The target was a GIY-YIG domain-containing protein from Archaea.

Target sequence: MELLEDKMRVWLESAKFVKAIPGVYVLYNRNKDVIYIGESNNLEETFTKYVETEFEGNECKQKTQSYQREFTNNPKERQIQLIEEFKKQSGKLPSCNTEIALETH

Starting nanobody, numbered sequentially along the chain: QVKLQQSGGGLVQPGGSLRLSCAASESLDIPTLVGWYRQAPGNQRELVATIISSGSTDYADSVKGRFTISRDNAKNTVYLQMNNLEPGDTAVYYCNLVLFYPGSPVVEYWGQGTQVTVSS

Structure prediction before any mutation:
């Protein structure tokens, strides 16, 4: 399911070009499942960190193949709304919103 | 760890009213999403109502105008006022709390469930 009106964007091609403005984003795996719903006061800063650190070592988020983003001056509230919508449709939270990466796997 | 204690269910005749309560074990100063869900035998659990920490609410179409979700921040308690109850409202009702910690995974808690039965 696609949670945002934005087009589906390929992470490896597009993530480095996102603008430095507040917003929300949705990460998808190769099966187009929603795996993470995030917010940021600066999308460029957040995505740059994800690219440079391989999602800060988070193995769940490392499954990202594609994403959508939406600009908003109220990113935290918008994130909550999107999580509420996902729970309404799927009955659960996105897998990476509740999972902590295991360093020792 | 937050614990959720539910109360207020029971047996009521059609047209009657009940108020469900869901009390959190500690004060929550962070963004939250609170929801009431219900599950009748043989059905999937369905969302009934939500309230986010800003005060914004949303309702399932089947309960709009009859149910009201509200929050008392001083008591860390969320309520579901259910009016004009119908037999189709018979279910186990669960409260759900989602906490949005800064820079961390969200944390989800479920209440123990309370039975609401609308007699035929």
């Amino acid at each position: 399911m696609e949670l945002l009106e934005d087009k589906m964007r390929v992470w490896l091609e597009s993530a480095k070009f996102v603008k430095a403005i507040p917003g929300v984003y949705v990460l998808y795996n190769r099966n187009k499942d929603v795996i993470y719903i995030g917010e940021s006061n600066n999308l460029e800063e957040t995505f740059t960190k994800y690219v440079e650190t391989e999602f800060e070592g988070n193995e769940c988020k490392q499954k990202t193949q594609s994403y959508q983003r939406e600009f908003t001056n109220n990113p935290k509230e918008r994130q909550i709304q999107l999580i509420e919508e996902f729970k309404k449709q799927s009955g659960k939270l996105p897998s990476c919103n509740t999972e902590i990466a295991l360093e020792t796997h | 760890q937050v614990k959720l204690q539910q109360s207020g269910g029971g047996l009521v005749q059609p047209g009657g009213s009940l108020r469900l309560s869901c009390a959190a074990s500690e004060s929550l100063d962070i963004p939250t999403l609170v929801g009431w869900y219900r599950q009748a035998p043989g059905n999937q659990r369905e969302l009934v109502a939500t309230i986010i920490s800003s005060g914004s609410t949303d309702y399932a179409d089947s309960v709009k105008g009859r149910f009201t979700i509200s929050r008392d921040n001083a008591k860390n308690t969320v309520y579901l006022q259910m009016n004009n109850l119908e037999p189709g409202d018979t279910a186990v009702y669960y409260c759900n709390l989602v906490l949005f910690y800064p820079g961390s995974p969200v944390v989800e808690y479920w209440g123990q469930g309370t039975q609401v039965t609308v007699s035929s």

Every structure and binding effect described here was predicted by computation, and none was measured.

The first variant carried the replacement P105->G in the binder's CDR3, where proline packed against target residues T98, E99 and I100. The change was predicted to be neutral. Glycine only grazed target N97, which suggested that the proline's packing contributed little. The starting sequence remained the working design.

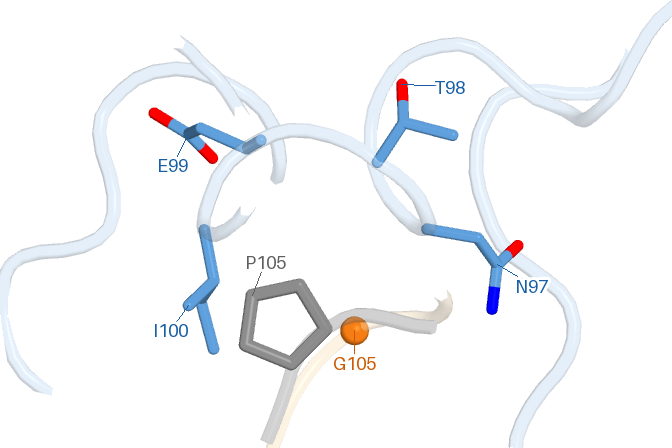
P105->G near target N97, T98, E99 and I100, with the old side chain gray, the new one orange and target residues blue. In every panel, a dashed line is a polar contact in that particular model; the text counts only contacts that most of the models share.

In CDR2, I52->F replaced a side chain that rested on I80 in a target helix. The predicted effect was deleterious. Phenylalanine reached both I80 and E84 of the target, and binder Y37 gained packing against target K87, so the contacts did not explain the decline.

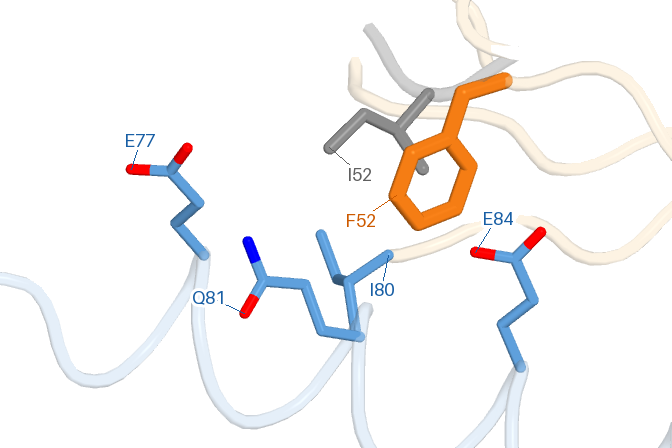
I52->F beside target E77, I80, Q81 and E84.

The replacement E108->Y altered a CDR3 glutamate that formed a salt bridge with target K87 and packed on target L93. It was predicted to be strongly deleterious, and no reliable binding arrangement emerged. Tyrosine can pack against a leucine but cannot balance a lysine's charge, so loss of the salt bridge was the likely cause.

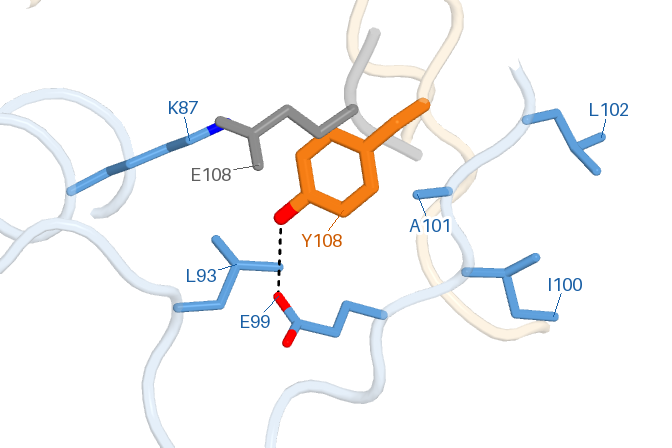
E108->Y with target K87, L93 and E99 to L102.

The next variant combined I52->F, P105->Y and V106->I. The original residues at 52 and 105 touched target I80 and T98 to I100, respectively, while V106 in CDR3 packed on target L93 and N97 and made a backbone-to-backbone hydrogen bond with N97. Together, the replacements were predicted to be neutral. All these contacts survived, and I106 also reached target I83. Binder S104 gained hydrogen bonds to target Q79 and N97, and binder Y37 packed on target K87. These additions may have offset the cost of F52, but the variant was not kept.

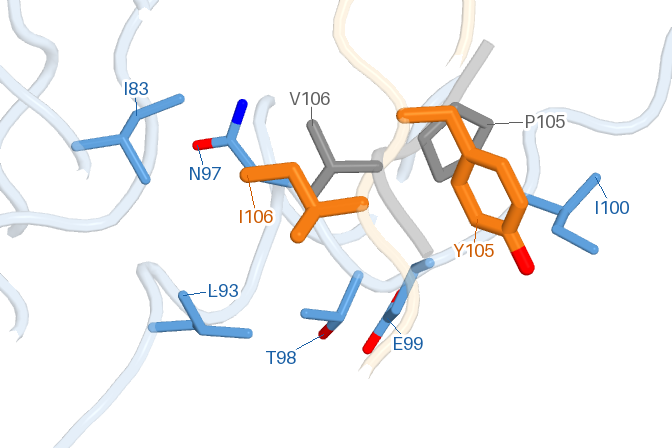
V106->I and P105->Y among target I83, L93 and N97 to I100.

Another variant joined T50->S and S54->Q in CDR2 with N96->L in CDR3. T50 had packed on target E84, S54 had brushed target E77, and N96 had hydrogen-bonded to target K87. This set was predicted to be strongly deleterious, leaving the binder's placement uncertain. Leucine could not supply the asparagine's hydrogen bond, and serine offered less packing surface than threonine, but no single replacement could be blamed.

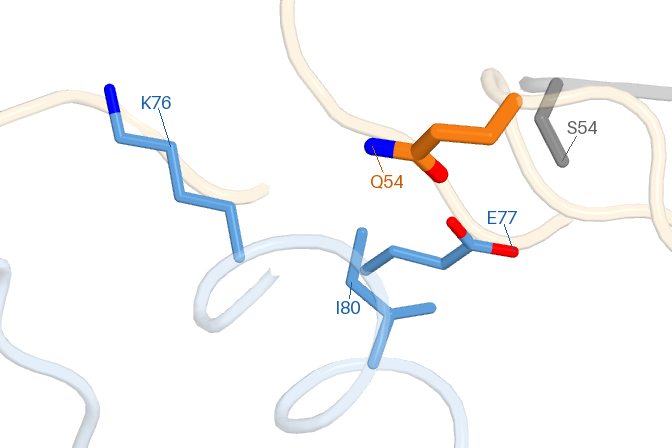
S54->Q near target K76, E77 and I80.

S54->L, V106->A and E108->R were then made together, changing the light contact with target E77, the packing on target L93 and N97, and the salt bridge to target K87. The combination was predicted to be strongly deleterious and gave no dependable model of the complex. Arginine would bring a positive charge toward K87, a plausible penalty given the result with E108->Y, although the other replacements may have contributed.

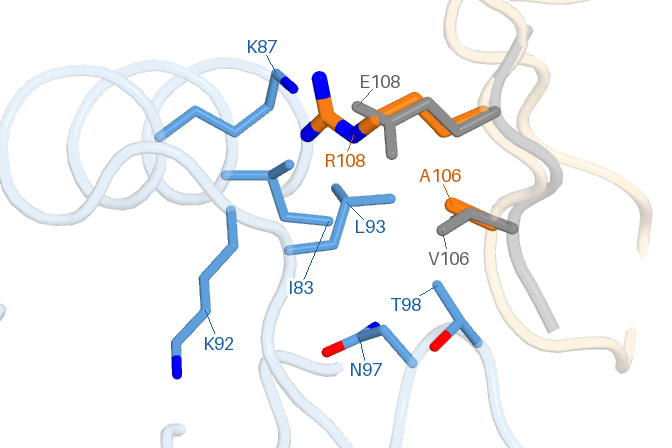
V106->A and E108->R near target I83, K87, L93 and N97, with the variant overlaid on the earlier design's pose.

With P105->S, a small polar residue took the place of the proline lying against target T98 to I100. The prediction was neutral. Serine held no lasting contact, while binder F100 added packing on target Q79. As with glycine, the proline's contacts appeared dispensable, and the working design stayed unchanged.

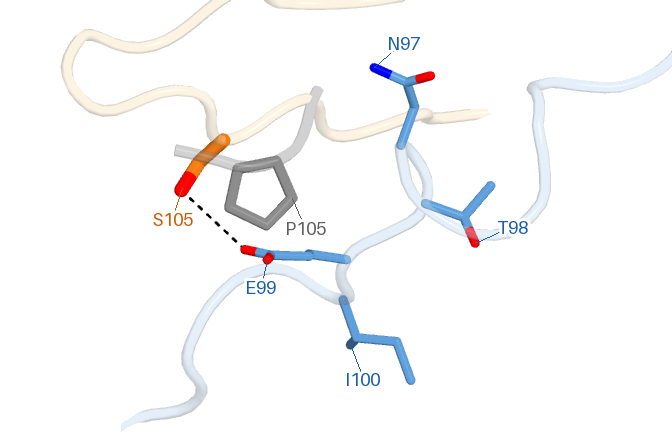
P105->S beside target N97 to I100.

T50->K put a long, positive side chain where the CDR2 threonine packed on target E84. Its predicted effect was strongly deleterious, and the binder could not be placed with confidence. Although lysine might have paired with the glutamate, it may have been too long for this site or too close to the target's K87 and K88. Opposite charges alone did not make a favorable replacement.

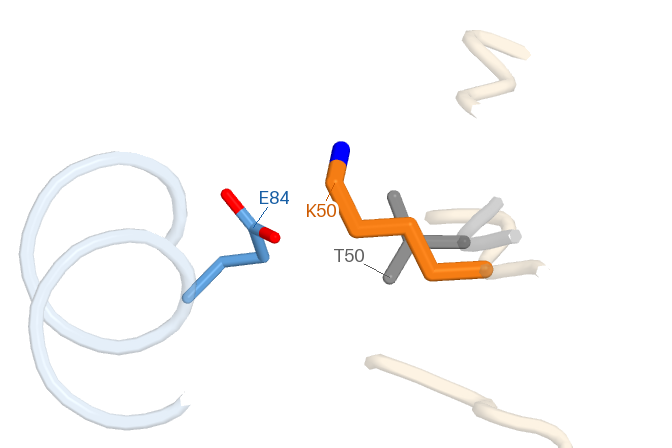
T50->K next to target E84.

The CDR3 replacement Y101->S removed an aromatic ring that had no persistent contact with the target. This was predicted to be neutral and was not adopted. Serine made no stable contact either, consistent with a position outside the binding surface.

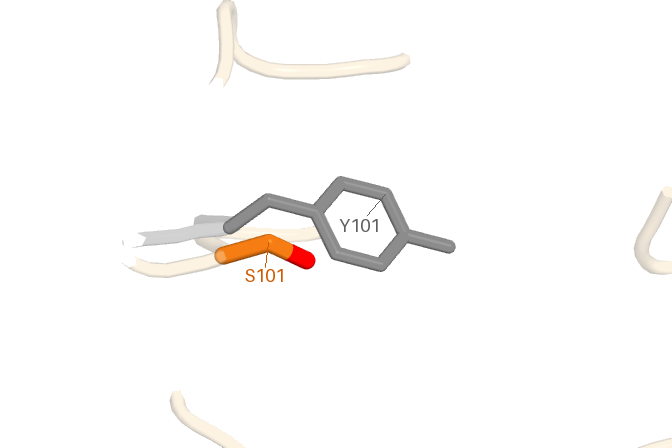
Y101->S, with no target residue close enough to be drawn.

In CDR2, S54->N enlarged the serine that barely met target E77. The variant was predicted to be neutral. Asparagine formed a hydrogen bond with E77, but such a bond may gain little when both partners must give up bonds to water. Serine was retained.

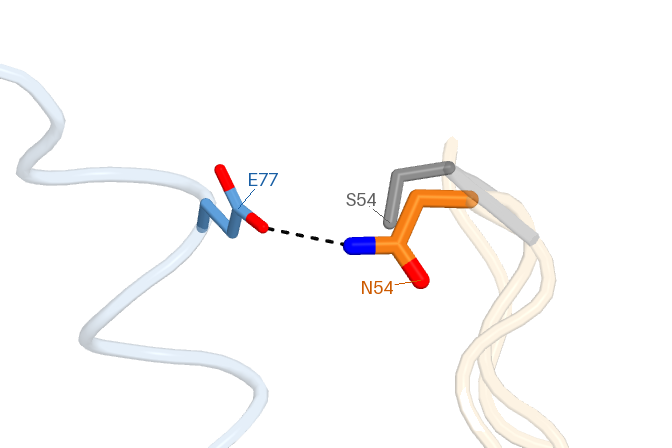
S54->N beside target E77.

P105->Q introduced a flexible amide in place of the proline that packed on target T98, E99 and I100. Here the predicted effect was neutral. Glutamine kept the contact with I100, and binder S104 hydrogen-bonded to Y36 in a target strand. Position 105 evidently tolerated varied side chains without favoring them, and the starting sequence still stood.

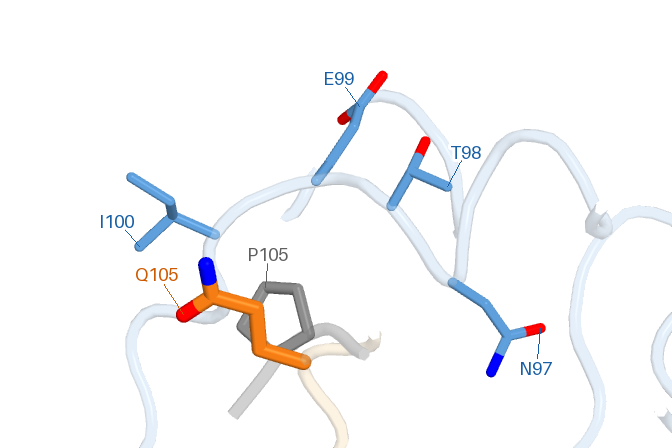
P105->Q with target N97 to I100.

The replacement S54->F placed an aromatic ring at the CDR2 site where serine skimmed target E77. It was predicted to be beneficial. Phenylalanine packed against K76, E77 and I80 on the target helix. The gain probably came from covering the isoleucine and the nonpolar stems of the charged residues, a surface that serine was too small to span. This variant became the working design.

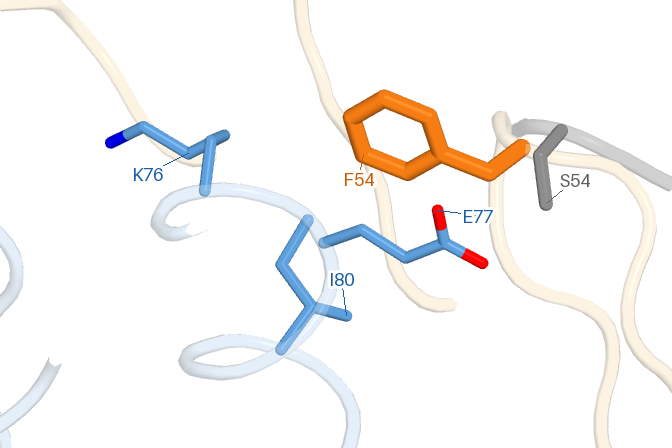
S54->F against target K76, E77 and I80.

On that background, F100->Y added a hydroxyl to the CDR3 ring that packed on target I80 and I83. This small addition was predicted to be strongly deleterious. Tyrosine kept both contacts and also packed on and hydrogen-bonded to target E84, while binder P31 lost its contact with target K76. The new bond may not have repaid the cost of fitting a polar group into a hydrophobic site, though the contacts did not fully account for so large an effect.

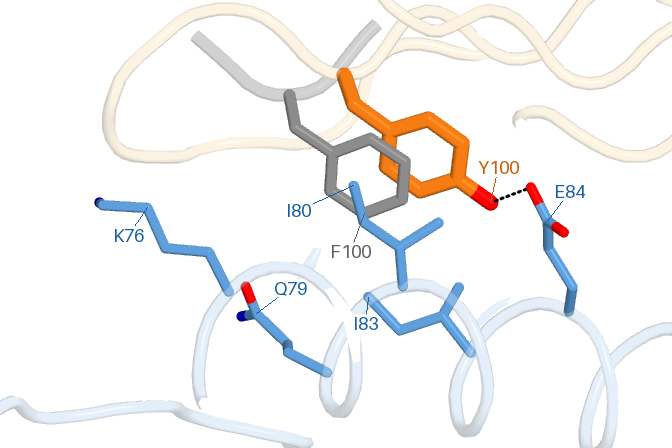
F100->Y among target K76, Q79, I80, I83 and E84.

A further variant combined P31->K, F54->T and F100->Y. In the working design, P31 in CDR1 touched target K76, F54 covered target K76, E77 and I80, and F100 lay on target I80 and I83. The outcome was predicted to be strongly deleterious, with no trustworthy pose. Y100 had already been costly alone. Shrinking residue 54 and placing a lysine near K76 might have added to the damage, but their effects could not be separated.

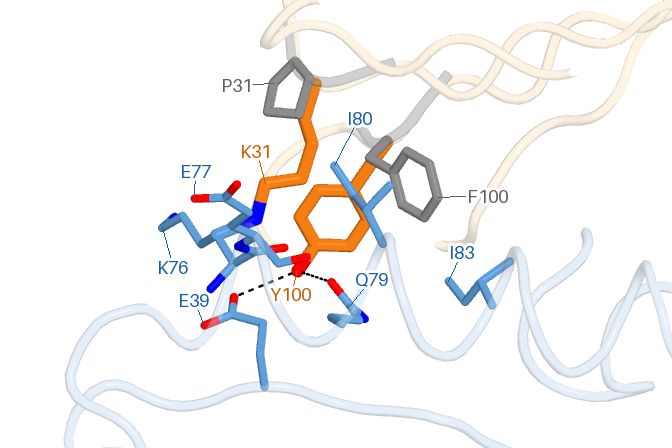
F100->Y and P31->K near target K76, E77, Q79, I80 and I83.

Next came I52->Y and S56->R in CDR2, with P105->D in CDR3. I52 had packed on target I80, S56 had no regular partner, and P105 had touched target T98 and E99. The three together were predicted to be beneficial, and the variant became the working design.

The binder shifted on the target. Y52 packed on target E84, which also accepted hydrogen bonds from the backbone and side chain of binder S53 in place of one from binder T50. Binder P31 moved from target K76 to I80, and framework L47 left target K88. D105 only grazed target N97, and R56 lay near the like-charged target K88. Better engagement of E84 may explain the gain, but no individual replacement could be credited.

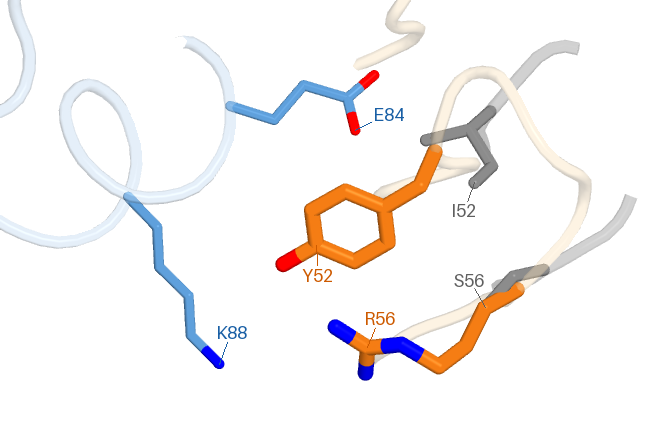
I52->Y and S56->R near target E84 and K88, with the old binder overlaid on the new pose.

In CDR1, T32->N changed a residue with no sustained target contact. The replacement was predicted to be strongly deleterious. Asparagine barely reached target I80, but the binder moved, restoring the earlier contacts of its P31, L47 and T50. Binder S53 lost its backbone bond to target E84, and binder P31 and L33 lost packing on target I80 and K87, respectively. Threonine may therefore have supported the interface indirectly by shaping CDR1.

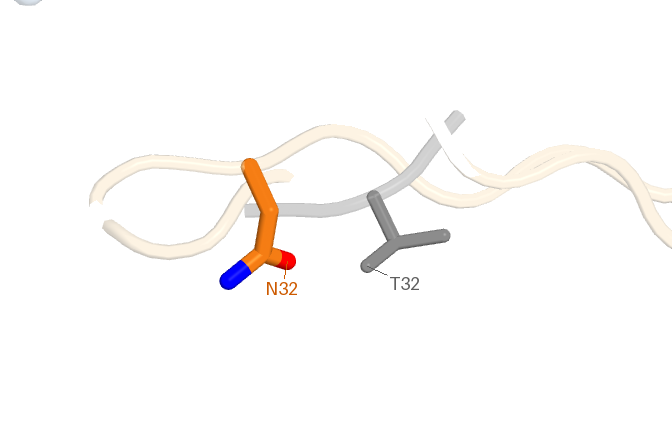
T32->N, with no target residue near enough to be shown.

F54->M exchanged the ring, now packed on target E77, I80 and Q81, for a flexible hydrophobic chain. The exchange was predicted to be neutral, although methionine made only glancing contact with E77 and Q81. In the shifted pose, close packing by the ring was apparently not essential. The working design kept phenylalanine.

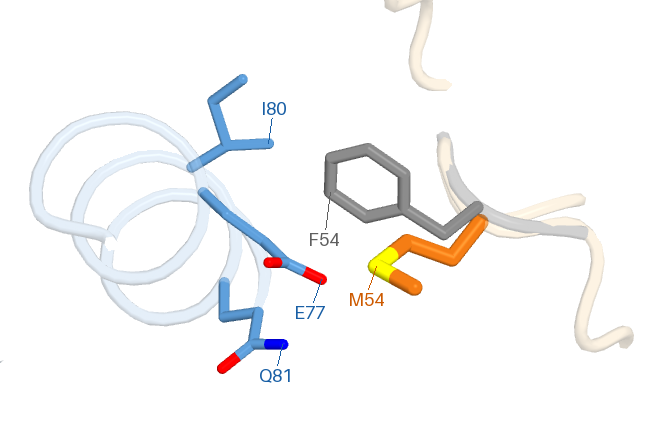
F54->M beside target E77, I80 and Q81.

D58->N removed the charge from a CDR2 aspartate that had initially sat near target E84 but now formed a salt bridge with target K88. It was predicted to be strongly deleterious. Asparagine hydrogen-bonded to E84 instead, and the pose moved. Binder Y52 gained packing on target I80, but binder S53 lost its bonds to E84 and binder F54 left target E77. The salt bridge had probably helped hold CDR2 in register along the helix.

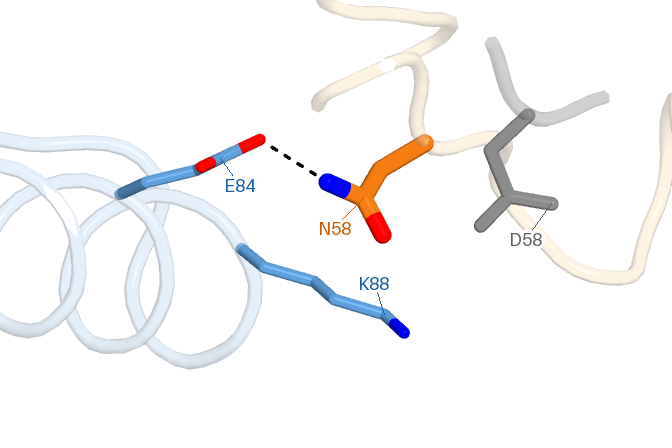
D58->N with target E84 and K88.

The best design overall carried I52->Y, S54->F, S56->R and P105->D. It was predicted to be a large improvement on the starting nanobody, with moderate confidence in the modelled interface.

Final sequence: QVKLQQSGGGLVQPGGSLRLSCAASESLDIPTLVGWYRQAPGNQRELVATIYSFGRTDYADSVKGRFTISRDNAKNTVYLQMNNLEPGDTAVYYCNLVLFYPGSDVVEYWGQGTQVTVSS

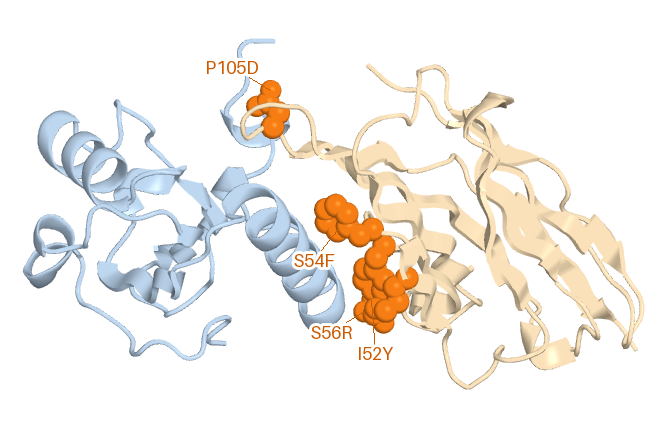
The whole final complex, with the target pale blue, the binder pale orange and side chains that differ from the start as orange spheres.

For this target, the predictions favored a binder that covered the helix from E77 to K88 and paired its lysines with acidic side chains. Binder E108 met target K87 and binder D58 met target K88, and losing either charge was costly. Target I80 and I83 suited the nonpolar ring of binder F100, while a large hydrophobic residue, phenylalanine or methionine, served at binder position 54. In the best model, target E84 was held by packing from binder L33, Y52 and F100 and by hydrogen bonds from binder S53. Binder V98 and V106 supplied aliphatic packing on target L93, with V106 also bonding through its backbone to target N97.

The predictions argued against a hydroxyl on the ring at binder position 100, lysine at 50 and asparagine at 32. Position 52 depended on context, since phenylalanine alone was unfavorable while aromatic residues were accepted in combinations. Binder positions 101 and 105 tolerated change, and an added hydrogen bond was not by itself a sign of better predicted binding.